# A nanobody against a Bacteroidales BDI-0842-like domain-containing protein

Target sequence: MKKILLIILAISLFGCGGNKPSQEQKDKADRYVQSLVDADIGIYKGELTDANFLILAVDAYSGANFDAYARTYLEEAQGKGLEIKGVYIVDIKNCQFGDGWVSGDRIGKAFK

Starting nanobody: QVQLQESGGGTVQPGGSLKLSCSAAPESNGGINAFGWFRQAPGQEREFVAGIVWLSGKTYYADSVKGRFTISRDNAMNAVYLQMNSVKAEDTAVYYCAATKFLRGDFSPESFDYWGQGTQVTVSS

In silico complex, binder last:
């Protein structure tokens, strides 16, 4: 059942002009994000977008180098097998999260 | 490569105060999510003293120092401090600053990837 579903999702991504992450990648990203949230390290939320960016929400403060944090999490995520184009950081105070999308200013970035 | 440098160690009388500092090179502060102070007396195991989660500012203390020591940070200076008040003979040790990019769980020595060379604190009675 799970293998058939993954095959269907992969076909749909190619057939719909899709760059969308596979269900396997979405599940992997959810586990990774949950591990960050559970660590109580100042990351409160995250989402793998349909454009294959991992978006992480922090409580922003002045003087922080959020590009450096984005790079750190990009490298860790890639080492755990996430196939993402990059990481963006957003401020938890000024963003919205949905299924496959995140709104709000990107205050930090790192790309593959 | 995170490079840490401690300073501020020395000799202090019981009941006195001392402030330790730890600085990281600017390029090494990116993505560090925790700093900690540890100490080791001769013949003893390295033990946790105080820690700080960088993104949130949340602090943690060993029971033996709670109420006497304060860990703090300066985001602009990329520095971590340990204010040691009401010191006791048992506080005599080499104090180490430590950092990690990947804190997951507790402030054990195994959780920290980068270590300074240490600074000696001696409480003379």
């Amino acid at each position: 059942m799970k293998k058939i579903l993954l095959i269907i999702l992969a076909i749909s991504l190619f057939g719909c002009g899709g760059n969308k992450p596979s269900q396997e990648q979405k599940d992997k990203a959810d586990r990774y994000v949950q591990s960050l949230v559970d660590a109580d390290i100042g990351i409160y939320k995250g989402e793998l977008t349909d454009a294959n960016f991992l978006i992480l929400a922090v409580d922003a403060y002045s003087g922080a180098n959020f590009d450096a944090y984005a790079r750190t999490y990009l490298e860790e995520a890639q080492g755990k097998g996430l196939e993402i184009k990059g990481v963006y950081i957003v401020d938890i105070k000024n963003c919205q999260f949905g299924d496959g999308w995140v709104s709000g200013d990107r205050i930090g970035k790192a790309f593959k | 490569q995170v490079q840490l440098q401690e300073s501020g160690g020395g000799t202090v009388q019981p009941g006195g105060s001392l402030k330790l500092s730890c600085s990281a090179a600017p390029e090494s502060n990116g993505g560090i999510n925790a700093f900690g102070w540890f100490r080791q007396a001769p013949g003893q195991e390295r033990e946790f003293v105080a820690g700080i989660v960088w993104l949130s500012g949340k602090t943690y203390y060993a029971d033996s120092v709670k109420g006497r020591f304060t860990i703090s940070r300066d985001n602009a200076m990329n520095a971590v401090y340990l204010q040691m008040n009401s010191v006791k003979a048992e506080d005599t040790a080499v104090y180490y600053c430590a950092a990690t990019k990947f804190l997951r769980g507790d402030f054990s020595p195994e959780s920290f990837d980068y270590w300074g060379q240490g600074t000696q604190v001696t409480v003379s009675s």

The site on the target spans helical residues, including Tyr69, Thr72 and Glu76, and loops at Asp40–Ile43 and Gly63–Asn65. Both chains are numbered sequentially, without an antibody scheme, and residues belong to the nanobody unless marked as the target's.

All structures and binding outcomes here are computed, and none is measured. Each design is made from and compared with the template, the best design so far.

## Target Ile41, Asp40 and Glu76

Is p.Asn33Pro predicted to raise binding? It is. In CDR1, Asn33 rests against target Ile41, whereas proline only grazes target Ile41, Tyr69 and Tyr73. Tyr60 gains a hydrogen bond to target Asp40, and Phe102 leaves target Thr72. Proline may help by stiffening the loop. This design becomes the template.

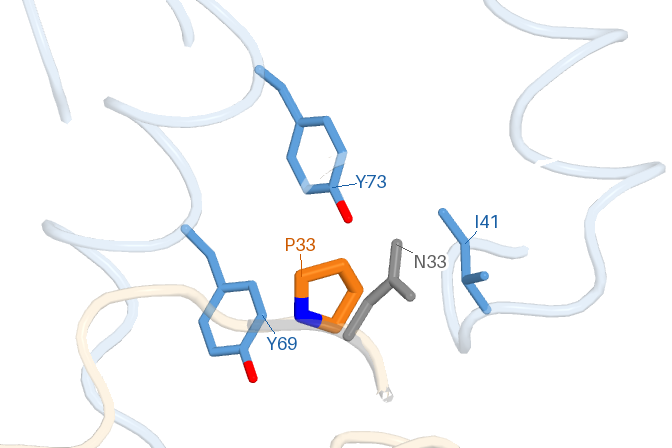
The p.Asn33Pro mutation near target Ile41, Tyr69 and Tyr73, with the old side chain gray, the new one orange and target residues blue. Throughout, dashed lines are the polar contacts of just the one model drawn; the text counts only contacts that most of the models share.

Does p.Ser56Gly/p.Phe102Met make a better predicted binder? No, a far worse one. CDR2 position 56 trades faint contact with target Gly42 and Tyr44 for faint contact with target Tyr61, which Trp54 and Asn75 also engage. In CDR3, methionine meets target Glu76 as phenylalanine does. Added flexibility could be costly at either position.

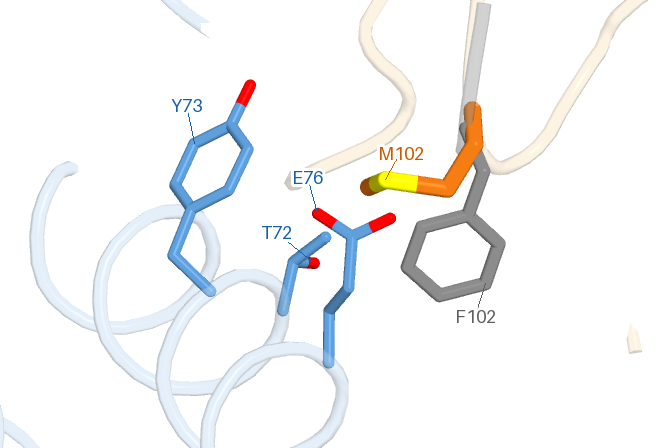
The p.Phe102Met mutation near target Thr72, Tyr73 and Glu76.

Would p.Ser56Phe/p.Lys58Tyr disrupt modelled binding? Yes, severely, and no reliable pose emerges. Tyrosine cannot reproduce the salt bridge from Lys58 to target Asp40, and phenylalanine adds bulk where serine skims target Gly42 and Tyr44. Either CDR2 mutation could be responsible.

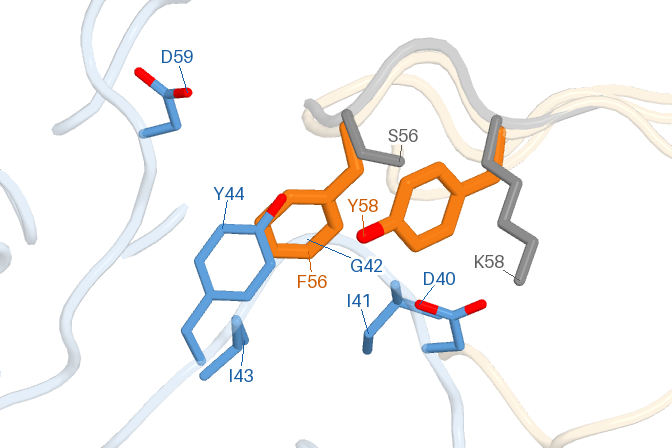
The p.Ser56Phe/p.Lys58Tyr design laid onto the template's pose, near target Asp40–Tyr44 and Asp59.

Does p.Ile32Leu/p.Arg104Asn compromise predicted recognition of the target? Yes, badly. Leu32 keeps the backbone hydrogen bond to target Tyr69, but short, neutral Asn104 gives up arginine's salt bridge to target Glu76 and finds no stable partner. That loss is the likelier cause, though it is not tested alone.

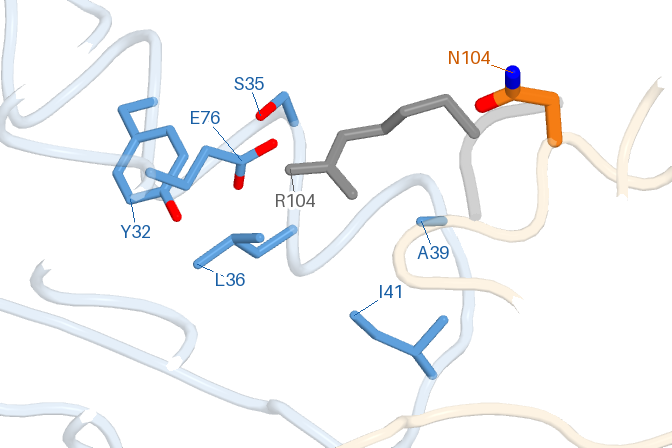
The p.Arg104Asn mutation near target Ser35, Ala39, Ile41 and Glu76.

## Around target Gly42 and Tyr69

Is p.Val53Ile/p.Trp54Met expected to raise binding? It is. In CDR2, isoleucine keeps valine's contact with target Ile41, and methionine, like tryptophan, only brushes target Tyr69. The Tyr60 hydrogen bond to target Asp40 disappears. A snugger hydrophobic fit is possible, but the contacts do not explain the gain. Both mutations join the template.

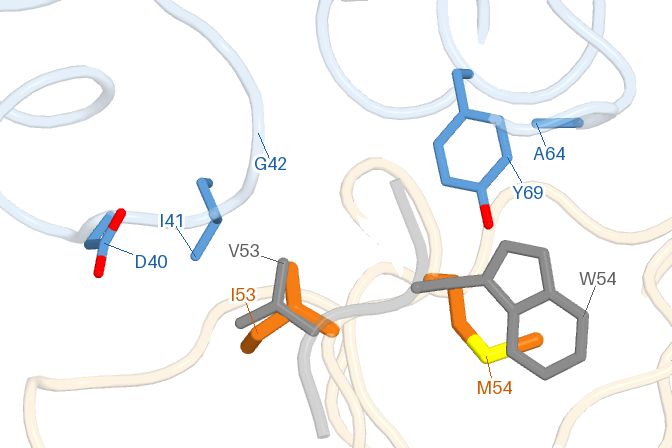
The p.Val53Ile/p.Trp54Met mutations near target Ile41, Gly42 and Tyr69.

Does p.Leu55Asn make a better binder in the model? No, a much worse one, with no dependable placement on the target. Leu55 nestles against target Gly42, Phe66 and Tyr69. Asparagine is similar in size but polar, and probably suits this largely hydrophobic patch poorly.

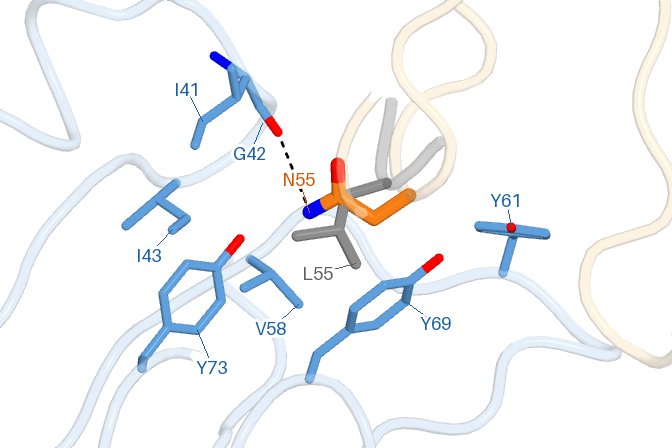
The p.Leu55Asn mutation near target Gly42, Val58 and Tyr69.

Would p.Ser56Pro/p.Phe102Pro be expected to disrupt binding? Yes, severely. Pro56 sits more firmly against target Gly42 than serine does, but Pro102 keeps only a trace of phenylalanine's contact with target Glu76. That loss, or backbone strain from either proline, may be the cause.

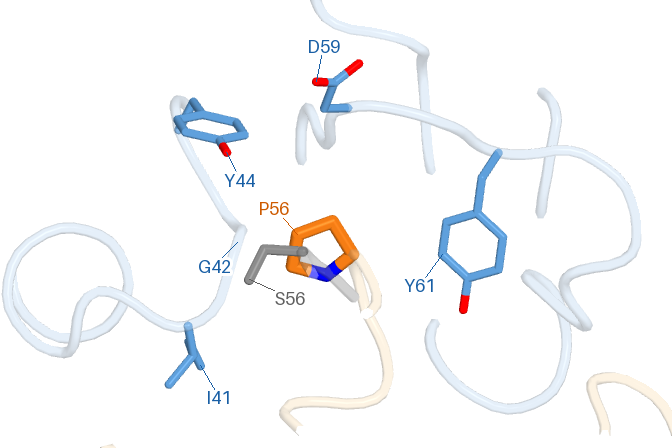
The p.Ser56Pro mutation near target Ile41, Gly42 and Tyr44.

Does p.Gly31Pro compromise modelled recognition? Yes, greatly. Proline leans on target Ala68 and Tyr69, and Tyr60 regains its bond to target Asp40. However, CDR1 loses its backbone hydrogen bonds from Gly31 to target Thr72 and from Ile32 to target Tyr69. Glycine's small size and freedom probably let this backbone approach the helix.

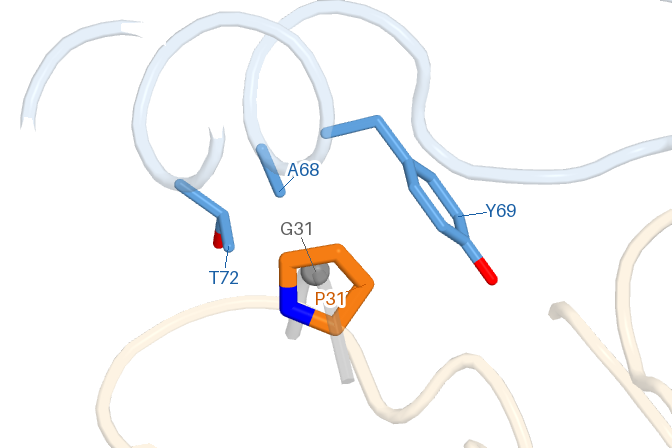
The p.Gly31Pro mutation near target Ala68, Tyr69 and Thr72.

## Target Ile41 and the helix carrying Thr72

Is p.Lys101Leu/p.Leu103Phe predicted to raise binding? It is. In CDR3, Lys101 lightly touches target Thr72 and Glu75, and leucine keeps only the former. Leu103 skims target Ala39 and Ile41, while the larger phenylalanine settles against that isoleucine. Gly31 also gains a backbone-to-backbone hydrogen bond with target Ala68. Better hydrophobic packing is a plausible reason, though neither mutation is isolated. Both enter the template.

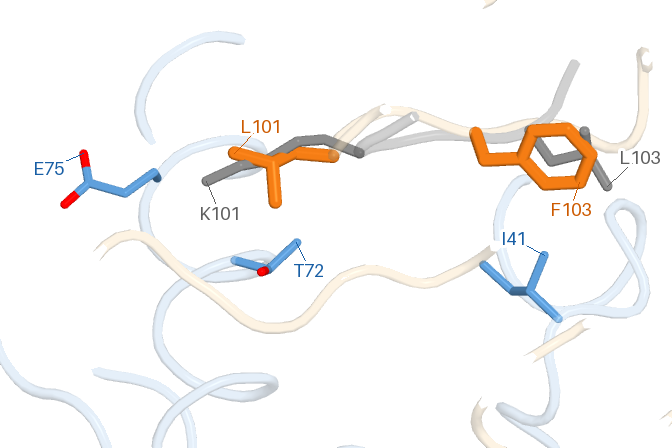
The p.Lys101Leu/p.Leu103Phe mutations near target Ile41, Thr72 and Glu75.

Does p.Ile32Tyr/p.Leu101Gln make a better predicted binder? No, a worse one. Position 32 retains its backbone bond to target Tyr69, and position 101 still grazes target Thr72. Pro33 and Leu55 gain contacts, but Phe103 leaves target Ile41, and framework Asn75 leaves target Ser62 and Ala64. The cost may come from a shifted pose.

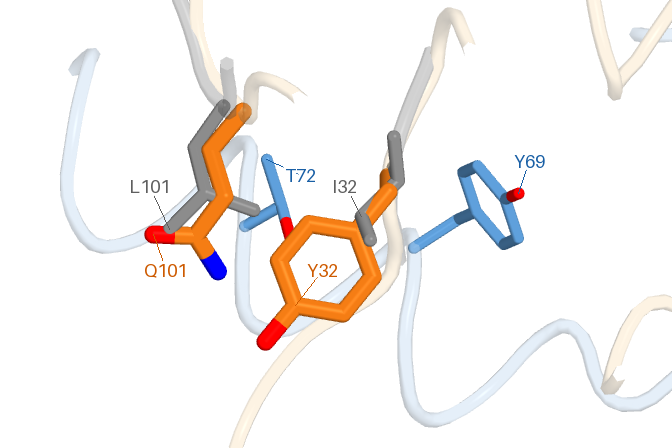
The p.Ile32Tyr/p.Leu101Gln mutations near target Tyr69 and Thr72.

Would p.Leu55Val disrupt computed binding? Yes, severely. Valine keeps target Gly42 and Tyr69 but exchanges target Phe66 for Val58. Asn75 loses the same contacts again, and Arg104 comes near the like-charged target Lys80. Hydrophobicity alone seems insufficient here, and leucine's reach probably matters.

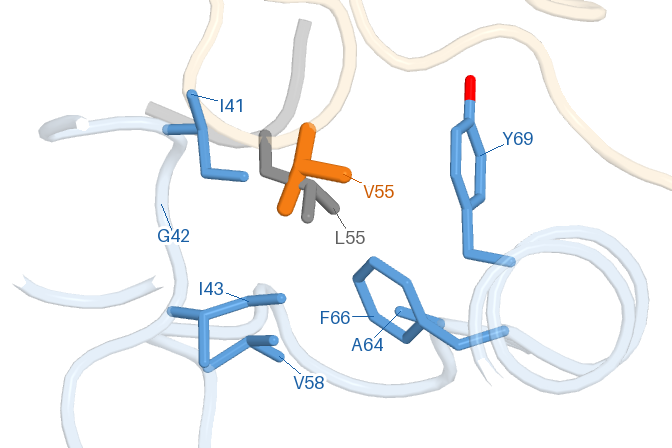
The p.Leu55Val mutation near target Gly42, Val58, Phe66 and Tyr69.

Does p.Pro33Leu/p.Phe102Leu compromise predicted recognition? Yes, badly. Leu33 reaches target Ile41, where proline only skims target Tyr69 and Tyr73, and Leu102 adds target Thr72 to the Glu76 contact. Yet Gly31 loses both hydrogen bonds and Asn75 loses its own. The extra packing apparently cannot make up for a displaced CDR1 backbone.

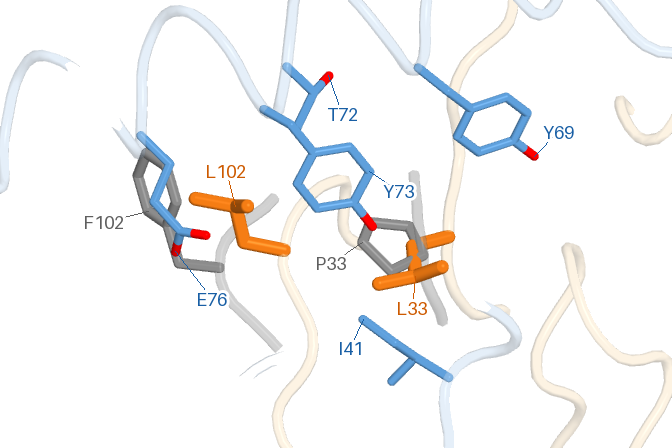
The p.Pro33Leu/p.Phe102Leu mutations near target Ile41, Thr72 and Glu76.

## Target Tyr73 and the surrounding surface

Is p.Pro33Glu expected to raise binding? No, it lowers it sharply. Glutamate goes beyond proline's light touch, lying against target Ile41 and Tyr73 and hydrogen bonding to the latter, while Asn75 leaves target Ser62 and Ala64. Placing a charge among hydrophobic residues and relaxing the loop may outweigh the new bond.

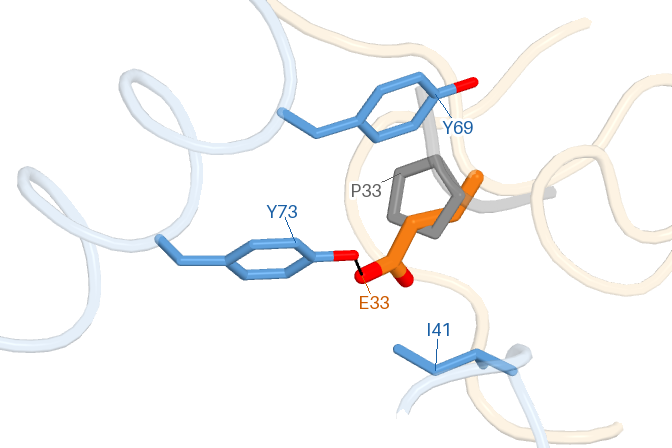
The p.Pro33Glu mutation near target Ile41, Tyr69 and Tyr73.

Does p.Leu55Trp/p.Phe102Trp make a better modelled binder? No, a far worse one. Trp55 spreads onto target Ile41, Ile43 and Val58 but loses target Phe66, while Trp102 stays against target Glu76. The hydrogen bonds from Ile32 to target Tyr69 and from Asn75 to target Ser62 vanish, suggesting that one or both large rings push the nanobody out of position.

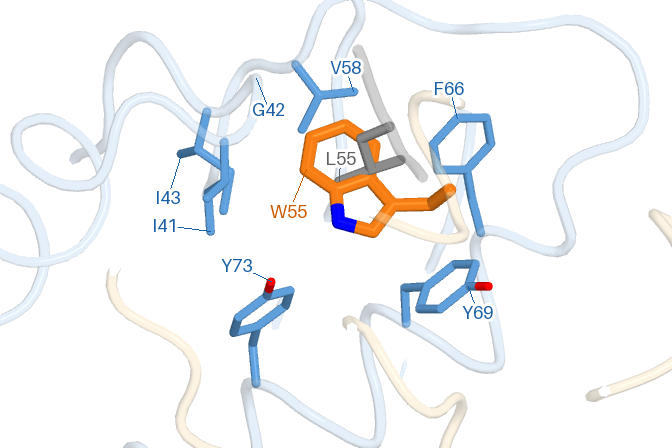
The p.Leu55Trp mutation near target Ile41–Ile43, Val58, Phe66 and Tyr69.

Would p.Pro33Asn/p.Asp106Ser disrupt predicted binding? Yes, it weakens it. Unlike proline, Asn33 hydrogen bonds to target Tyr73, while CDR3 position 106 has no lasting contact in either form. Leu55 gains neighbors and Asn75 again loses its hold. The result fits the earlier preference for proline, although p.Asp106Ser may contribute.

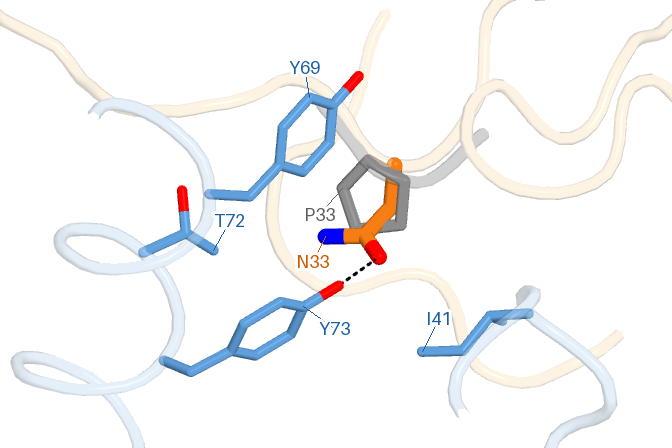
The p.Pro33Asn mutation near target Ile41, Tyr69, Thr72 and Tyr73.

Does p.Ser28Ala/p.Tyr60Arg compromise computed recognition? No, recognition is about the same, and the template stays. Ser28 in CDR1 and Tyr60 in CDR2 give up only faint contacts with target Arg71 and Asp40, respectively. Pro33 and Leu55 gain contacts while Asn75 leaves target Ser62 and Ala64, so that departure alone probably does not explain the earlier declines.

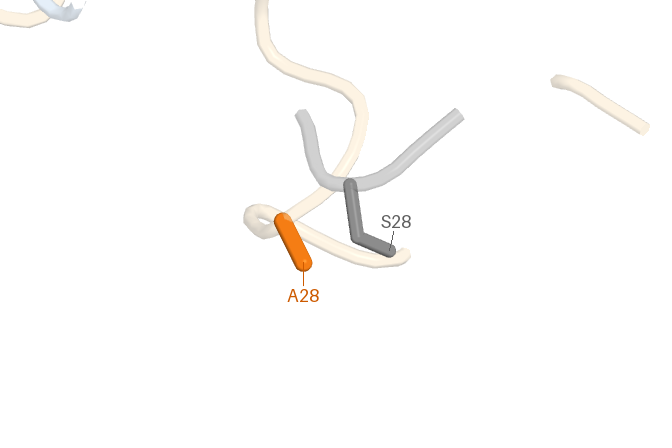
The p.Ser28Ala mutation, with no target residue close enough to be drawn.

Is p.Gly31Asp/p.Phe102Arg predicted to raise binding? No, it lowers it greatly and leaves no trustworthy pose. Aspartate may crowd the spot where Gly31 bonds to target Ala68 and Thr72. Arginine could in principle pair with target Glu76, but it removes the aromatic ring lying there. Their effects cannot be separated.

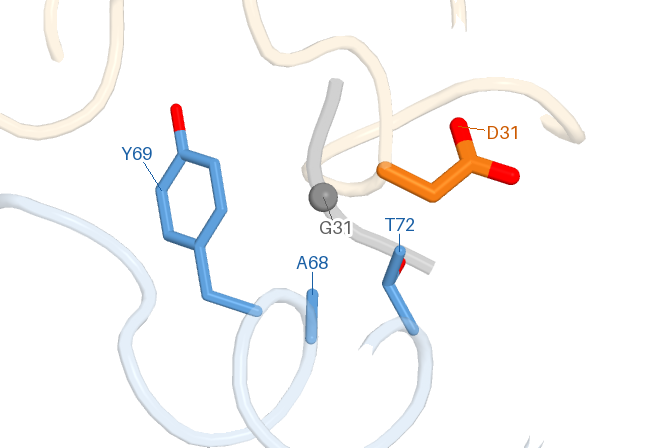
The p.Gly31Asp mutation near target Ala68, Tyr69 and Thr72.

## The whole interface

The best design carries p.Asn33Pro/p.Val53Ile/p.Trp54Met/p.Lys101Leu/p.Leu103Phe. Its predicted binding is far better than the starting nanobody's, and its interface is modelled with confidence.

Its sequence: QVQLQESGGGTVQPGGSLKLSCSAAPESNGGIPAFGWFRQAPGQEREFVAGIIMLSGKTYYADSVKGRFTISRDNAMNAVYLQMNSVKAEDTAVYYCAATLFFRGDFSPESFDYWGQGTQVTVSS

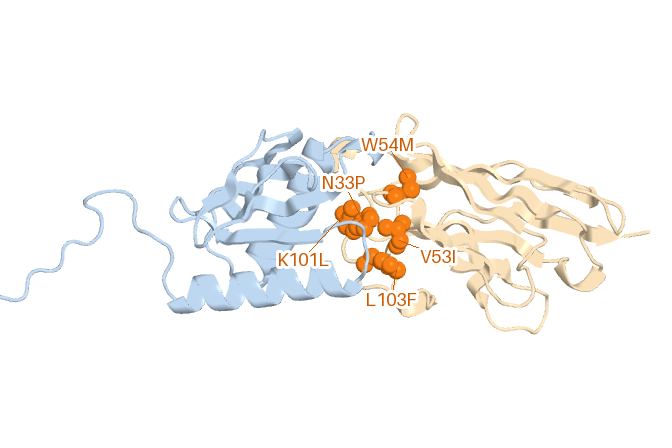
The final complex, with the target pale blue, the nanobody pale orange and side chains that differ from the start as orange spheres.

What does this target want from a binder? The predictions favor a CDR1 backbone held against the target's helix, with glycine at 31 bonding to target Ala68 and Thr72, Ile32 bonding to target Tyr69, and proline at 33. They favor hydrophobic Ile53 and Phe103 against target Ile41, each introduced alongside another mutation, and specifically leucine at 55 against target Gly42, Phe66 and Tyr69.

Positive side chains complement the target's acids: Lys58 pairs with target Asp40, and Arg104 pairs with target Glu76 while also engaging target Ser35 and Ala39. Asn75 adds a framework contact at target Ser62 and Ala64. Ser56 and Phe102 are best kept, since every design replacing either is predicted to be far worse, though neither is changed alone. Positions 28 and 60 appear more tolerant.

The predictions argue against a side chain at 31, a flexible replacement at 33, a polar, shorter or probably much bulkier residue at 55, and giving up either salt bridge. Extra contacts are a poor guide, especially when they come at the expense of CDR1's backbone hydrogen bonds.